The binder covers a patch of the mannitol-specific phosphotransferase enzyme IIA component where a helix, carrying both acidic and hydrophobic side chains, runs beside a loop. It is a 67-residue minibinder that meets this surface with two helices. All structures and binding effects here are computed, not measured.

Target: MSDSRDGLLAERAVRFGVHATDRYDAVRQCGELLVEVGAVAEEYVPSMRDREDEISTYIGAGVAIPHSTAAGKKYVRRDALAVLVLAEPVDWGEDQQVSLCVAIAALGDRHLDILAELAEVLMDPERAEQLHQAKTANEVIRLLQPAGKAENV

Starting binder: QEFDFDQAYRRAQRILRVYQRIERRERRARRRGNRRERRRLQNLLKFLRDILAAFKRELRKQRRRQQ

Folding the sequences together gives this model.
């Protein structure tokens, strides 16, 4: 829980104009950003690819949610998100195109709160469109946070 | 060092409530013939079902460990 800029999604964890050659490159860049912000150890990154190989992390609406296998959770240091806004849609297989990656690092079962909140954002077509049209890190952060803070302190 | 079943249950119930809200919207989209919106919502529903199934398996493992 965070009361500051170091909450689940910091401005430095949002990247725009990201070029990825395929979904695995996008997943790798997501993991590297989670490492960069101190949320996971480097060993988390290959576990994210392993997870994508098990079952795609495509959630719908042009969004993927890269995260680790169960075994990779031991490499999580704190709850955090990282967001890549892709410059061009990336083929995620099965005619699925992804333009936004929301990478997740979460301790224990706390990821369930994150996923519920993301699903609430995406169920509303206006909020989903606003997320895809966001031009600044602050817009992304506001759209992905619940209305009142959760997980503080 | 005891697993917090109450917290886990509350989190699962939250996901189920979100699922039910999306399910109602999906049924509305189906009745109105809005295929794009229906597909969009069906992807979210599938995602939430997969999460709940995985979480249910984890809860069963934790209950077997609890004495």
């Amino acid at each position: 829980m965070s009361d500051s800029r170091d909450g689940l999604l910091a401005e430095r964890a949002v990247r725009f104009g990201v070029h990825a050659t395929d979904r695995y490159d996008a997943v790798r860049q997501c993991g590297e950003l989670l490492v960069e912000v101190g949320a996971v150890a480097e060993e988390y990154v290959p576990s994210m690819r392993d997870r994508e190989d098990e079952i795609s992390t495509y959630i719908g609406a042009g969004v993927a949610i890269p995260h680790s296998t169960a075994a990779g959770k031991k490499y999580v240091r704190r709850d955090a998100l990282a967001v890549l806004v892709l410059a061009e849609p990336v083929d995620w297989g099965e005619d699925q195109q992804v333009s936004l990656c929301v990478a997740i690092a979460a301790l224990g079962d706390r990821h369930l709160d994150i996923l519920a909140e993301l699903a609430e954002v995406l169920m509303d077509p206006e909020r989903a469109e606003q997320l895809h049209q966001a031009k600044t890190a602050n817009e992304v952060i506001r759209l992905l946070q619940p209305a009142g803070k959760a997980e503080n302190v | 060092q005891e697993f917090d079943f109450d917290q886990a249950y509350r989190r699962a119930q939250r996901i189920l409530r979100v699922y039910q809200r999306i399910e109602r919207r999906e049924r509305r989209a189906r009745r109105r013939g809005n295929r794009r919106e229906r597909r969009r919502l069906q992807n979210l529903l599938k995602f939430l079902r997969d999460i709940l199934a995985a979480f249910k398996r984890e809860l069963r493992k934790q209950r077997r460990r609890q004495q």

Each mutant is made from and compared with the reference, meaning the best design so far.

## Mutant 1: R11A/F55I

As a variant of the starting reference, R11A/F55I is predicted to be a far weaker binder. In the reference, Arg11 on helix 1 forms salt bridges with target Asp109 and Asp113, while Phe55 on helix 2 rests against target Asp109 and Leu112. The mutant cannot be placed reliably. Losing the charge is a plausible cause, though the smaller side chain at 55 may contribute.

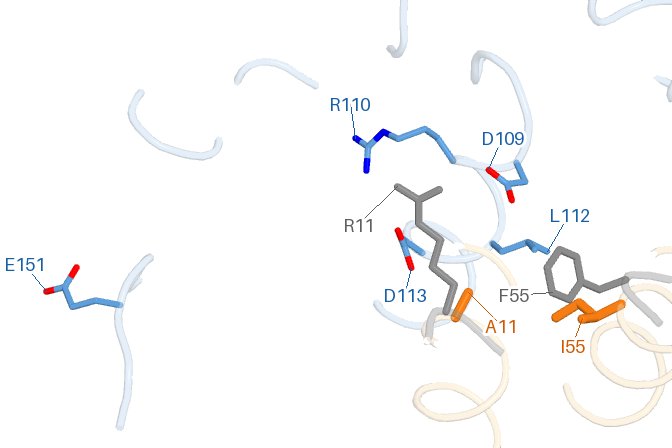
R11A/F55I near target Asp109, Leu112 and Asp113, with old side chains gray, new ones orange and target residues blue. Each close-up shows one of several predicted models, with close polar atoms joined by dashes; the description keeps to bonds found in a majority of the models.

## Mutant 2: R14Y/F47Y

With R14Y/F47Y, binding is expected to fall sharply. Binder Arg14 pairs with target Asp113 and Glu117, and binder Phe47 lies against target Ile59, Ile65 and Leu115. The tyrosines remove a charge and add a hydroxyl beside hydrophobic residues, but without a trustworthy pose neither can be singled out.

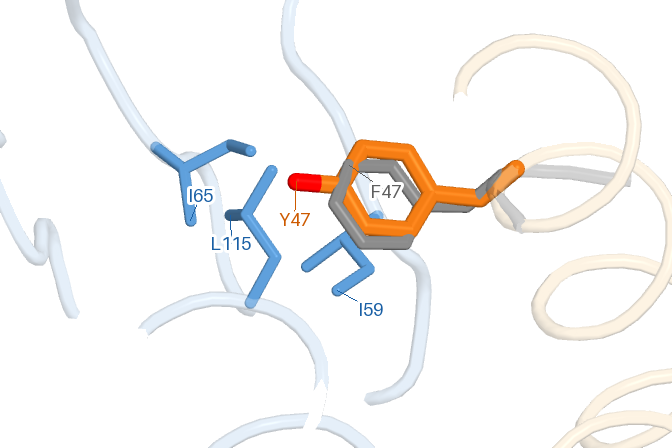
F47Y, with the mutant laid onto the reference pose, beside target Ile59, Ile65 and Leu115.

## Mutant 3: R40N/I51T

Computed against the reference, R40N/I51T comes out positive for binding and is carried forward. On helix 2, Arg40 reaches target Ala61, Pro125 and the backbone of Leu122 and Met123; Asn40 keeps only Ala61. Thr51 just grazes target Leu115, where Ile51 makes firm contact. Binder Leu41 now meets target Met123, but these mostly reduced contacts do not readily explain the gain.

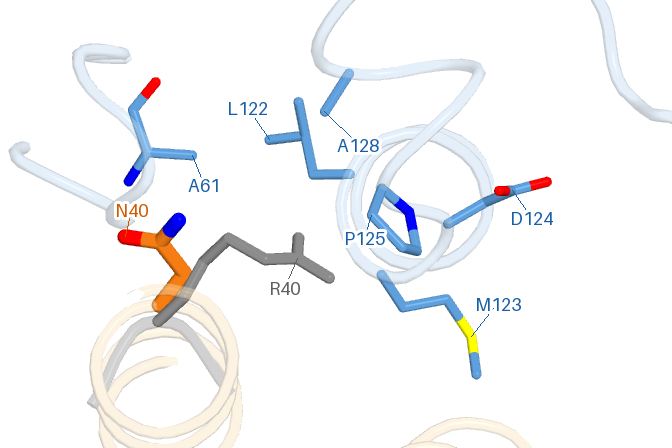
R40N near target Ala61, Leu122, Met123 and Pro125.

## Mutant 4: I15L/I22V

The predicted outcome of I15L/I22V is a gain in binding, making it the new reference. On helix 1, residue 15 shifts from target Leu112 to Leu115 and Ala116, while Val22 keeps target Met123. Binder Val18, Arg25 and Leu48 also pick up contacts, so the reshaped hydrophobic face may sit more snugly on the target helix.

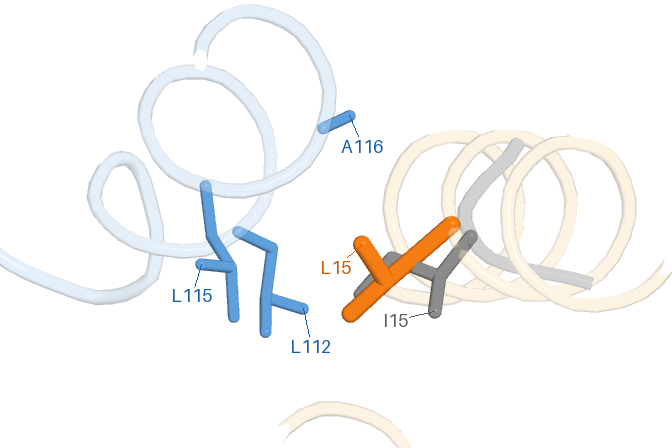
I15L beside target Leu112, Leu115 and Ala116.

## Mutant 5: A8T/L41F

A8T/L41F is modelled as a weaker binder than the reference. Thr8 hydrogen-bonds to target Asp109, which Ala8 hardly reaches, and Phe41 contacts target Met123 as Leu41 does. However, binder Arg25, Leu48 and Phe55 each lose a contact, suggesting that the added bulk disturbs the fit elsewhere.

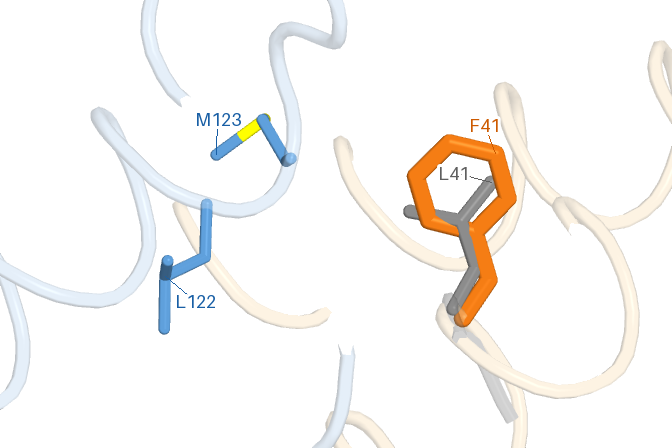
L41F beside target Leu122 and Met123.

## Mutant 6: R14I/V18S

Once R14I/V18S is introduced, binding is expected to drop steeply. Isoleucine cannot replace Arg14's salt bridges to target Asp113 and Glu117, and serine offers less nonpolar surface than Val18 presents to target Ala116 and Glu120. Either loss could matter, and no dependable pose emerges.

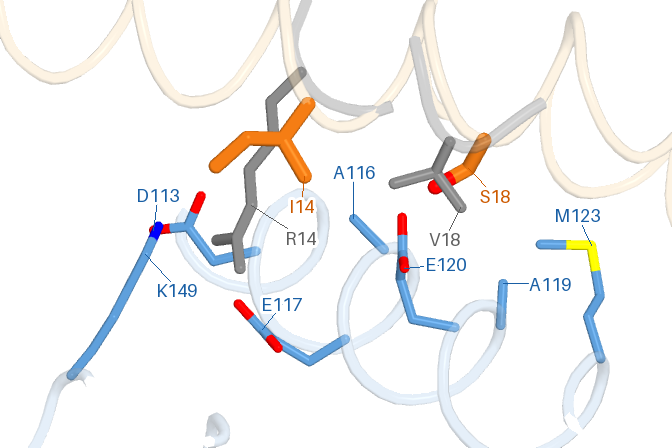
R14I/V18S near target Asp113, Ala116, Glu117 and Glu120.

## Mutant 7: R14K/F47K

The computed result for R14K/F47K is strongly negative for binding. The binder docks differently, and neither lysine holds a steady contact. Lys14 retains the charge but not the salt bridges of Arg14. In the old pose, Lys47 would bring a charge against target Ile59, Ile65 and Leu115, which is probably costly.

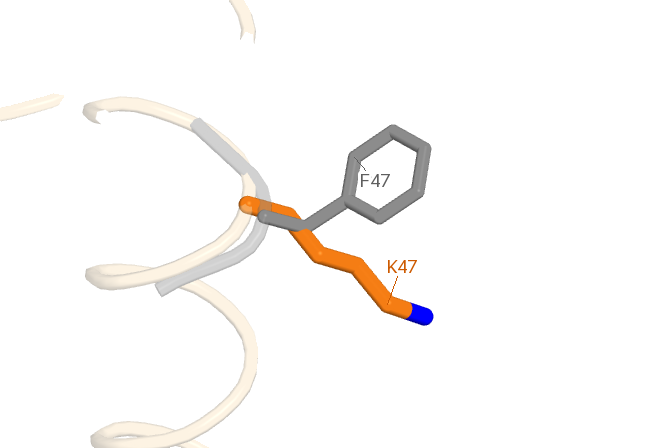
F47K, with the old binder laid onto the new pose and no target residue close enough to draw.

## Mutant 8: N40Y/N43Y

The outcome of N40Y/N43Y is a large predicted loss of binding. Tyr40 trades Asn40's hydrogen bond to the target's Ala61 backbone for one to Leu122, and Tyr43 adds target Tyr58 to Asn43's contact with Gly60. Binder Arg25 and Leu48 each lose a contact, so two rings may be too bulky beside this loop.

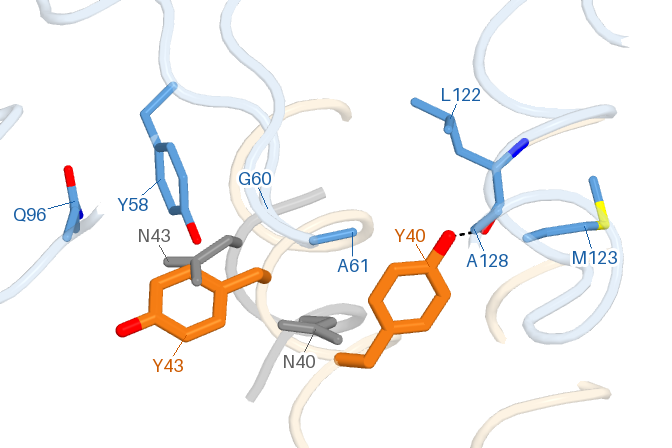
N40Y/N43Y near target Tyr58, Gly60, Ala61 and Leu122.

## Mutant 9: Q7H/N40V

Q7H/N40V is predicted to bind much more weakly than the reference. His7, like Gln7, only brushes target Asp109. Val40 barely reaches target Ala61, and its side chain cannot hydrogen-bond to the backbone there as Asn40's does, making it the likelier cause.

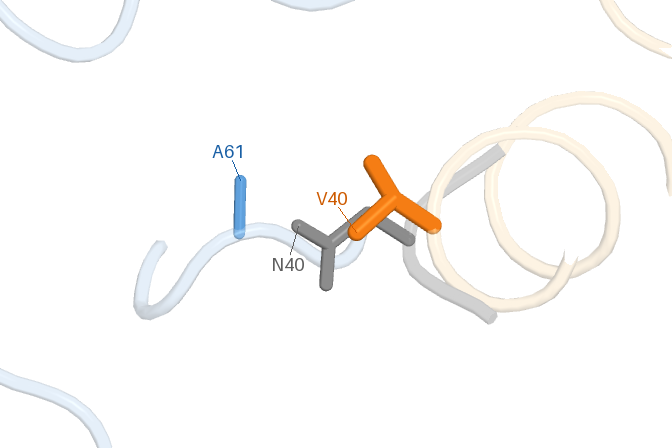
N40V beside target Ala61.

## Mutant 10: F47Q/L48M

With F47Q/L48M, binding is expected to increase, and this becomes the reference. Gln47 gives up the ring's contacts with target Ile65 and Leu115, keeps Thr57 and Ile59, and hydrogen-bonds to the backbone of Ser56 and Tyr58. Met48 covers target Leu115 and Ala119, as Leu48 does. Satisfying the loop's backbone is an appealing explanation, though methionine's flexibility may also help.

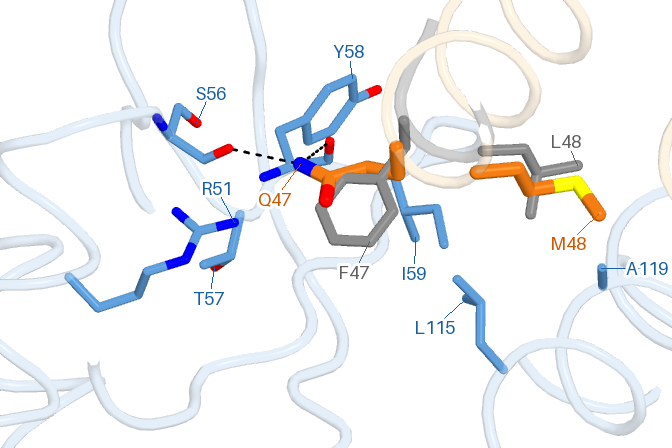
F47Q/L48M near target Ser56, Tyr58, Ile59, Leu115 and Ala119.

## Mutant 11: Q7L/E37F

Computed against the reference, Q7L/E37F is about flat for binding and is not kept. Leu7 loses a marginal contact with target Asp109. Phe37 touches target Pro125, as Glu37 does, and adds Met123. Extra hydrophobic surface at these edges seems to buy little.

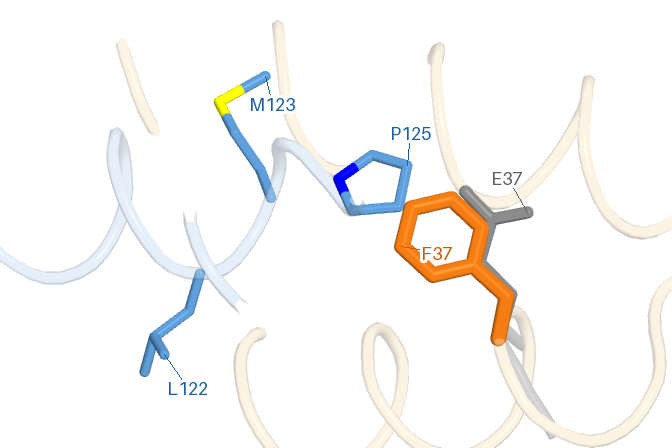
E37F near target Leu122, Met123 and Pro125.

## Mutant 12: V22M/L41V

The modelled outcome of V22M/L41V is a large loss of binding. Both original residues touch target Met123; Met22 still does, but the shorter Val41 does not. Nearby, binder Glu37 and Asn40 lose target Pro125 and Ala61, respectively, suggesting that this end of helix 2 loosens.

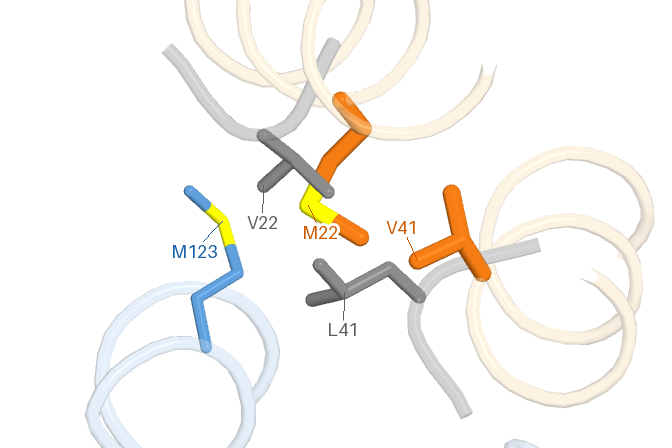
V22M/L41V around target Met123.

## Mutant 13: L44F/Q47F

As a variant of the reference, L44F/Q47F is a far weaker predicted binder. Leu44 nestles among target Ile59, Ala119, Leu122 and Met123; Phe44 loses the last two and a backbone hydrogen bond to Ile59. Phe47 regains hydrophobic contacts but forfeits glutamine's hydrogen bonds. Binder Asn40 and Asn43 also lose loop contacts, perhaps through crowding.

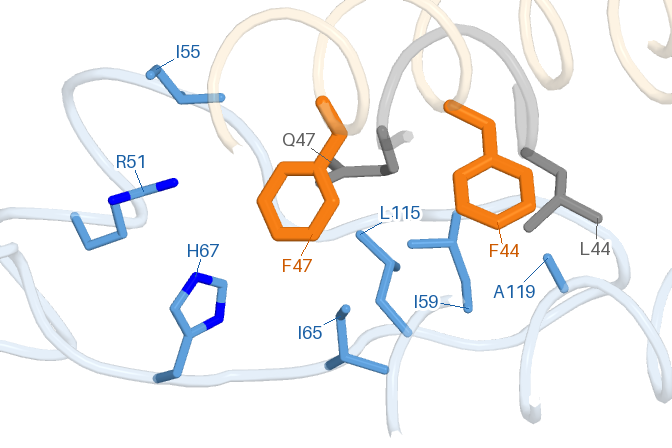
L44F/Q47F near target Ile59, Ile65, His67, Leu115 and Ala119.

## Mutant 14: A12L/E37F

Once A12L/E37F is made, binding is expected to decrease greatly. Ala12 on helix 1 scarcely touches target Leu112, whereas Leu12 engages Leu112, Leu115 and Ala116 in a different pose, where Phe37 has no stable partner. Since E37F is tolerated alongside Q7L, suspicion falls on Leu12.

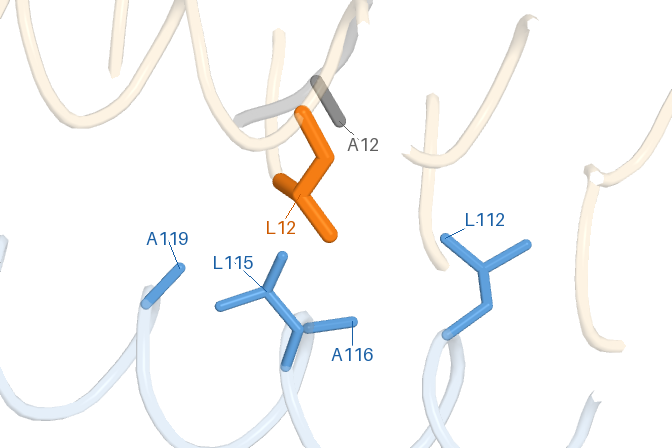
A12L, with the old binder laid onto the new pose, near target Leu112, Leu115 and Ala116.

## Mutant 15: A8F/D50Y

The computed result for A8F/D50Y is roughly level binding, so the reference stays. Phe8 lies against target Asp109 and Leu112, replacing Ala8's backbone hydrogen bond to Asp109. Where Asp50 skims target Ile55, Tyr50 contacts Ile55 and Arg51 and hydrogen-bonds to Glu54. A wider footprint need not improve the prediction.

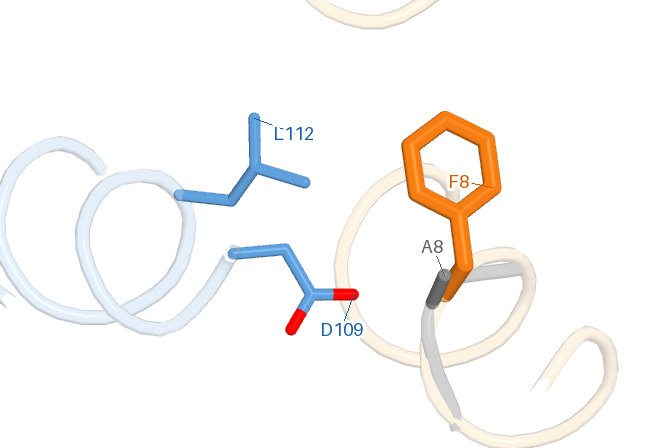
A8F beside target Asp109 and Leu112.

## Mutant 16: A12L/R25D

The expected outcome of A12L/R25D is a heavy loss of binding. The pose changes again, with Leu12 on target Leu115 and Ala116. Asp25 loses Arg25's packing and hydrogen bond with target Met123. Bulk at binder position 12 may force the shift, although a negative charge near this acidic surface could also hurt.

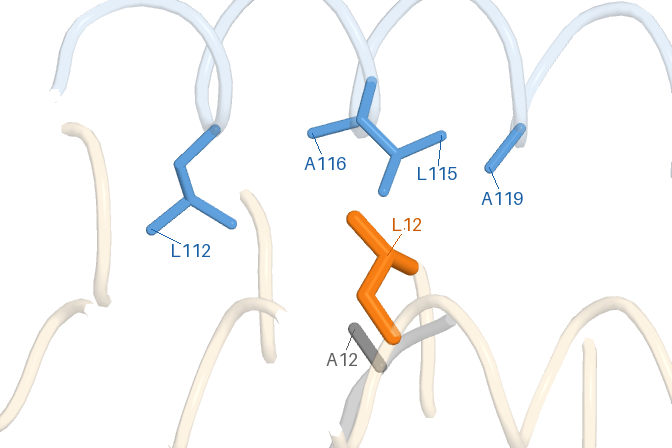
A12L, with the old binder laid onto the new pose, beside target Leu115 and Ala116.

## Mutant 17: R21K/L44F

R21K/L44F is modelled as a much weaker binder than the reference. Lys21 preserves Arg21's salt bridge to target Glu120. Phe44 leaves target Met123 and presses on Gly60 and Ala61, while binder Asn40 and Asn43 again lose loop contacts. That repetition suggests the ring is too large here.

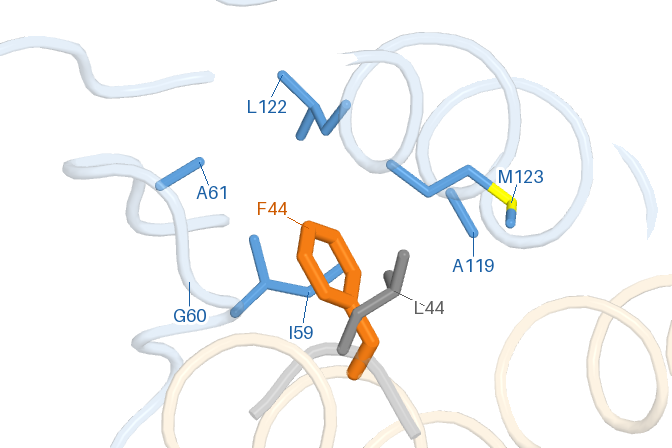
L44F among target Ile59, Gly60, Ala61, Leu122 and Met123.

## Mutant 18: R11Q/L15I

With R11Q/L15I, binding is expected to fall far below the reference. Gln11 hydrogen-bonds to target Asp113 but lacks Arg11's salt bridges to Asp109 and Asp113. Ile15 keeps leucine's contacts with target Leu115 and Ala116, so the missing charge is the likelier explanation.

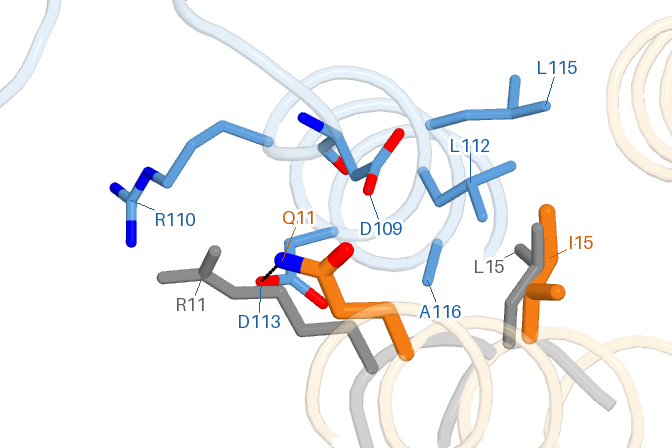
R11Q/L15I near target Asp109, Asp113, Leu115 and Ala116.

## What this target wants

The best design is mutant 10, carrying I15L/I22V/R40N/F47Q/L48M/I51T. It has a confidently modelled interface and is predicted to bind far better than the start.

Final binder: QEFDFDQAYRRAQRLLRVYQRVERRERRARRRGNRRERRNLQNLLKQMRDTLAAFKRELRKQRRRQQ

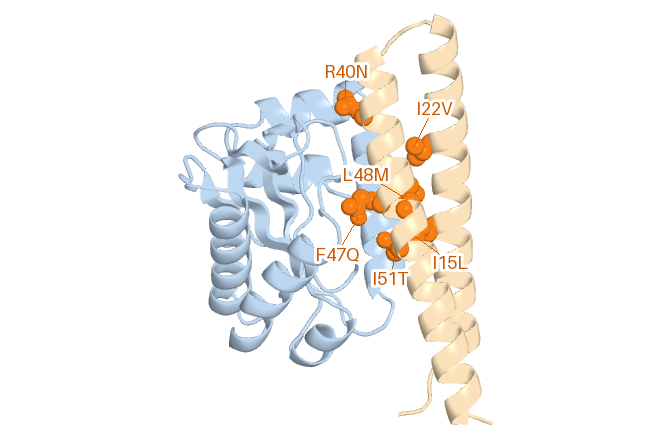
The final complex, with the target pale blue, the binder pale orange and side chains that differ from the start as orange spheres.

Because the mutations come in pairs, individual preferences are inferences. On binder helix 1, the predictions favor arginines at 11 and 14 facing target Asp109, Asp113 and Glu117, with a positive residue at 21 opposite target Glu120. They also favor aliphatic packing: binder Leu15 and Met48 around target Leu115, and binder Val22, Leu41 and Leu44 around target Met123. Along the target loop, they favor amides, with binder Asn40 and Gln47 hydrogen-bonding to its backbone.

In the binder, the predictions argue against replacing Arg11 or Arg14, enlarging Ala12, shortening Leu41, or putting phenylalanine at 44, lysine at 47, or valine or tyrosine at 40. Aromatic rings at the peripheral positions 8, 37 and 50 can add contacts, but show no predicted benefit.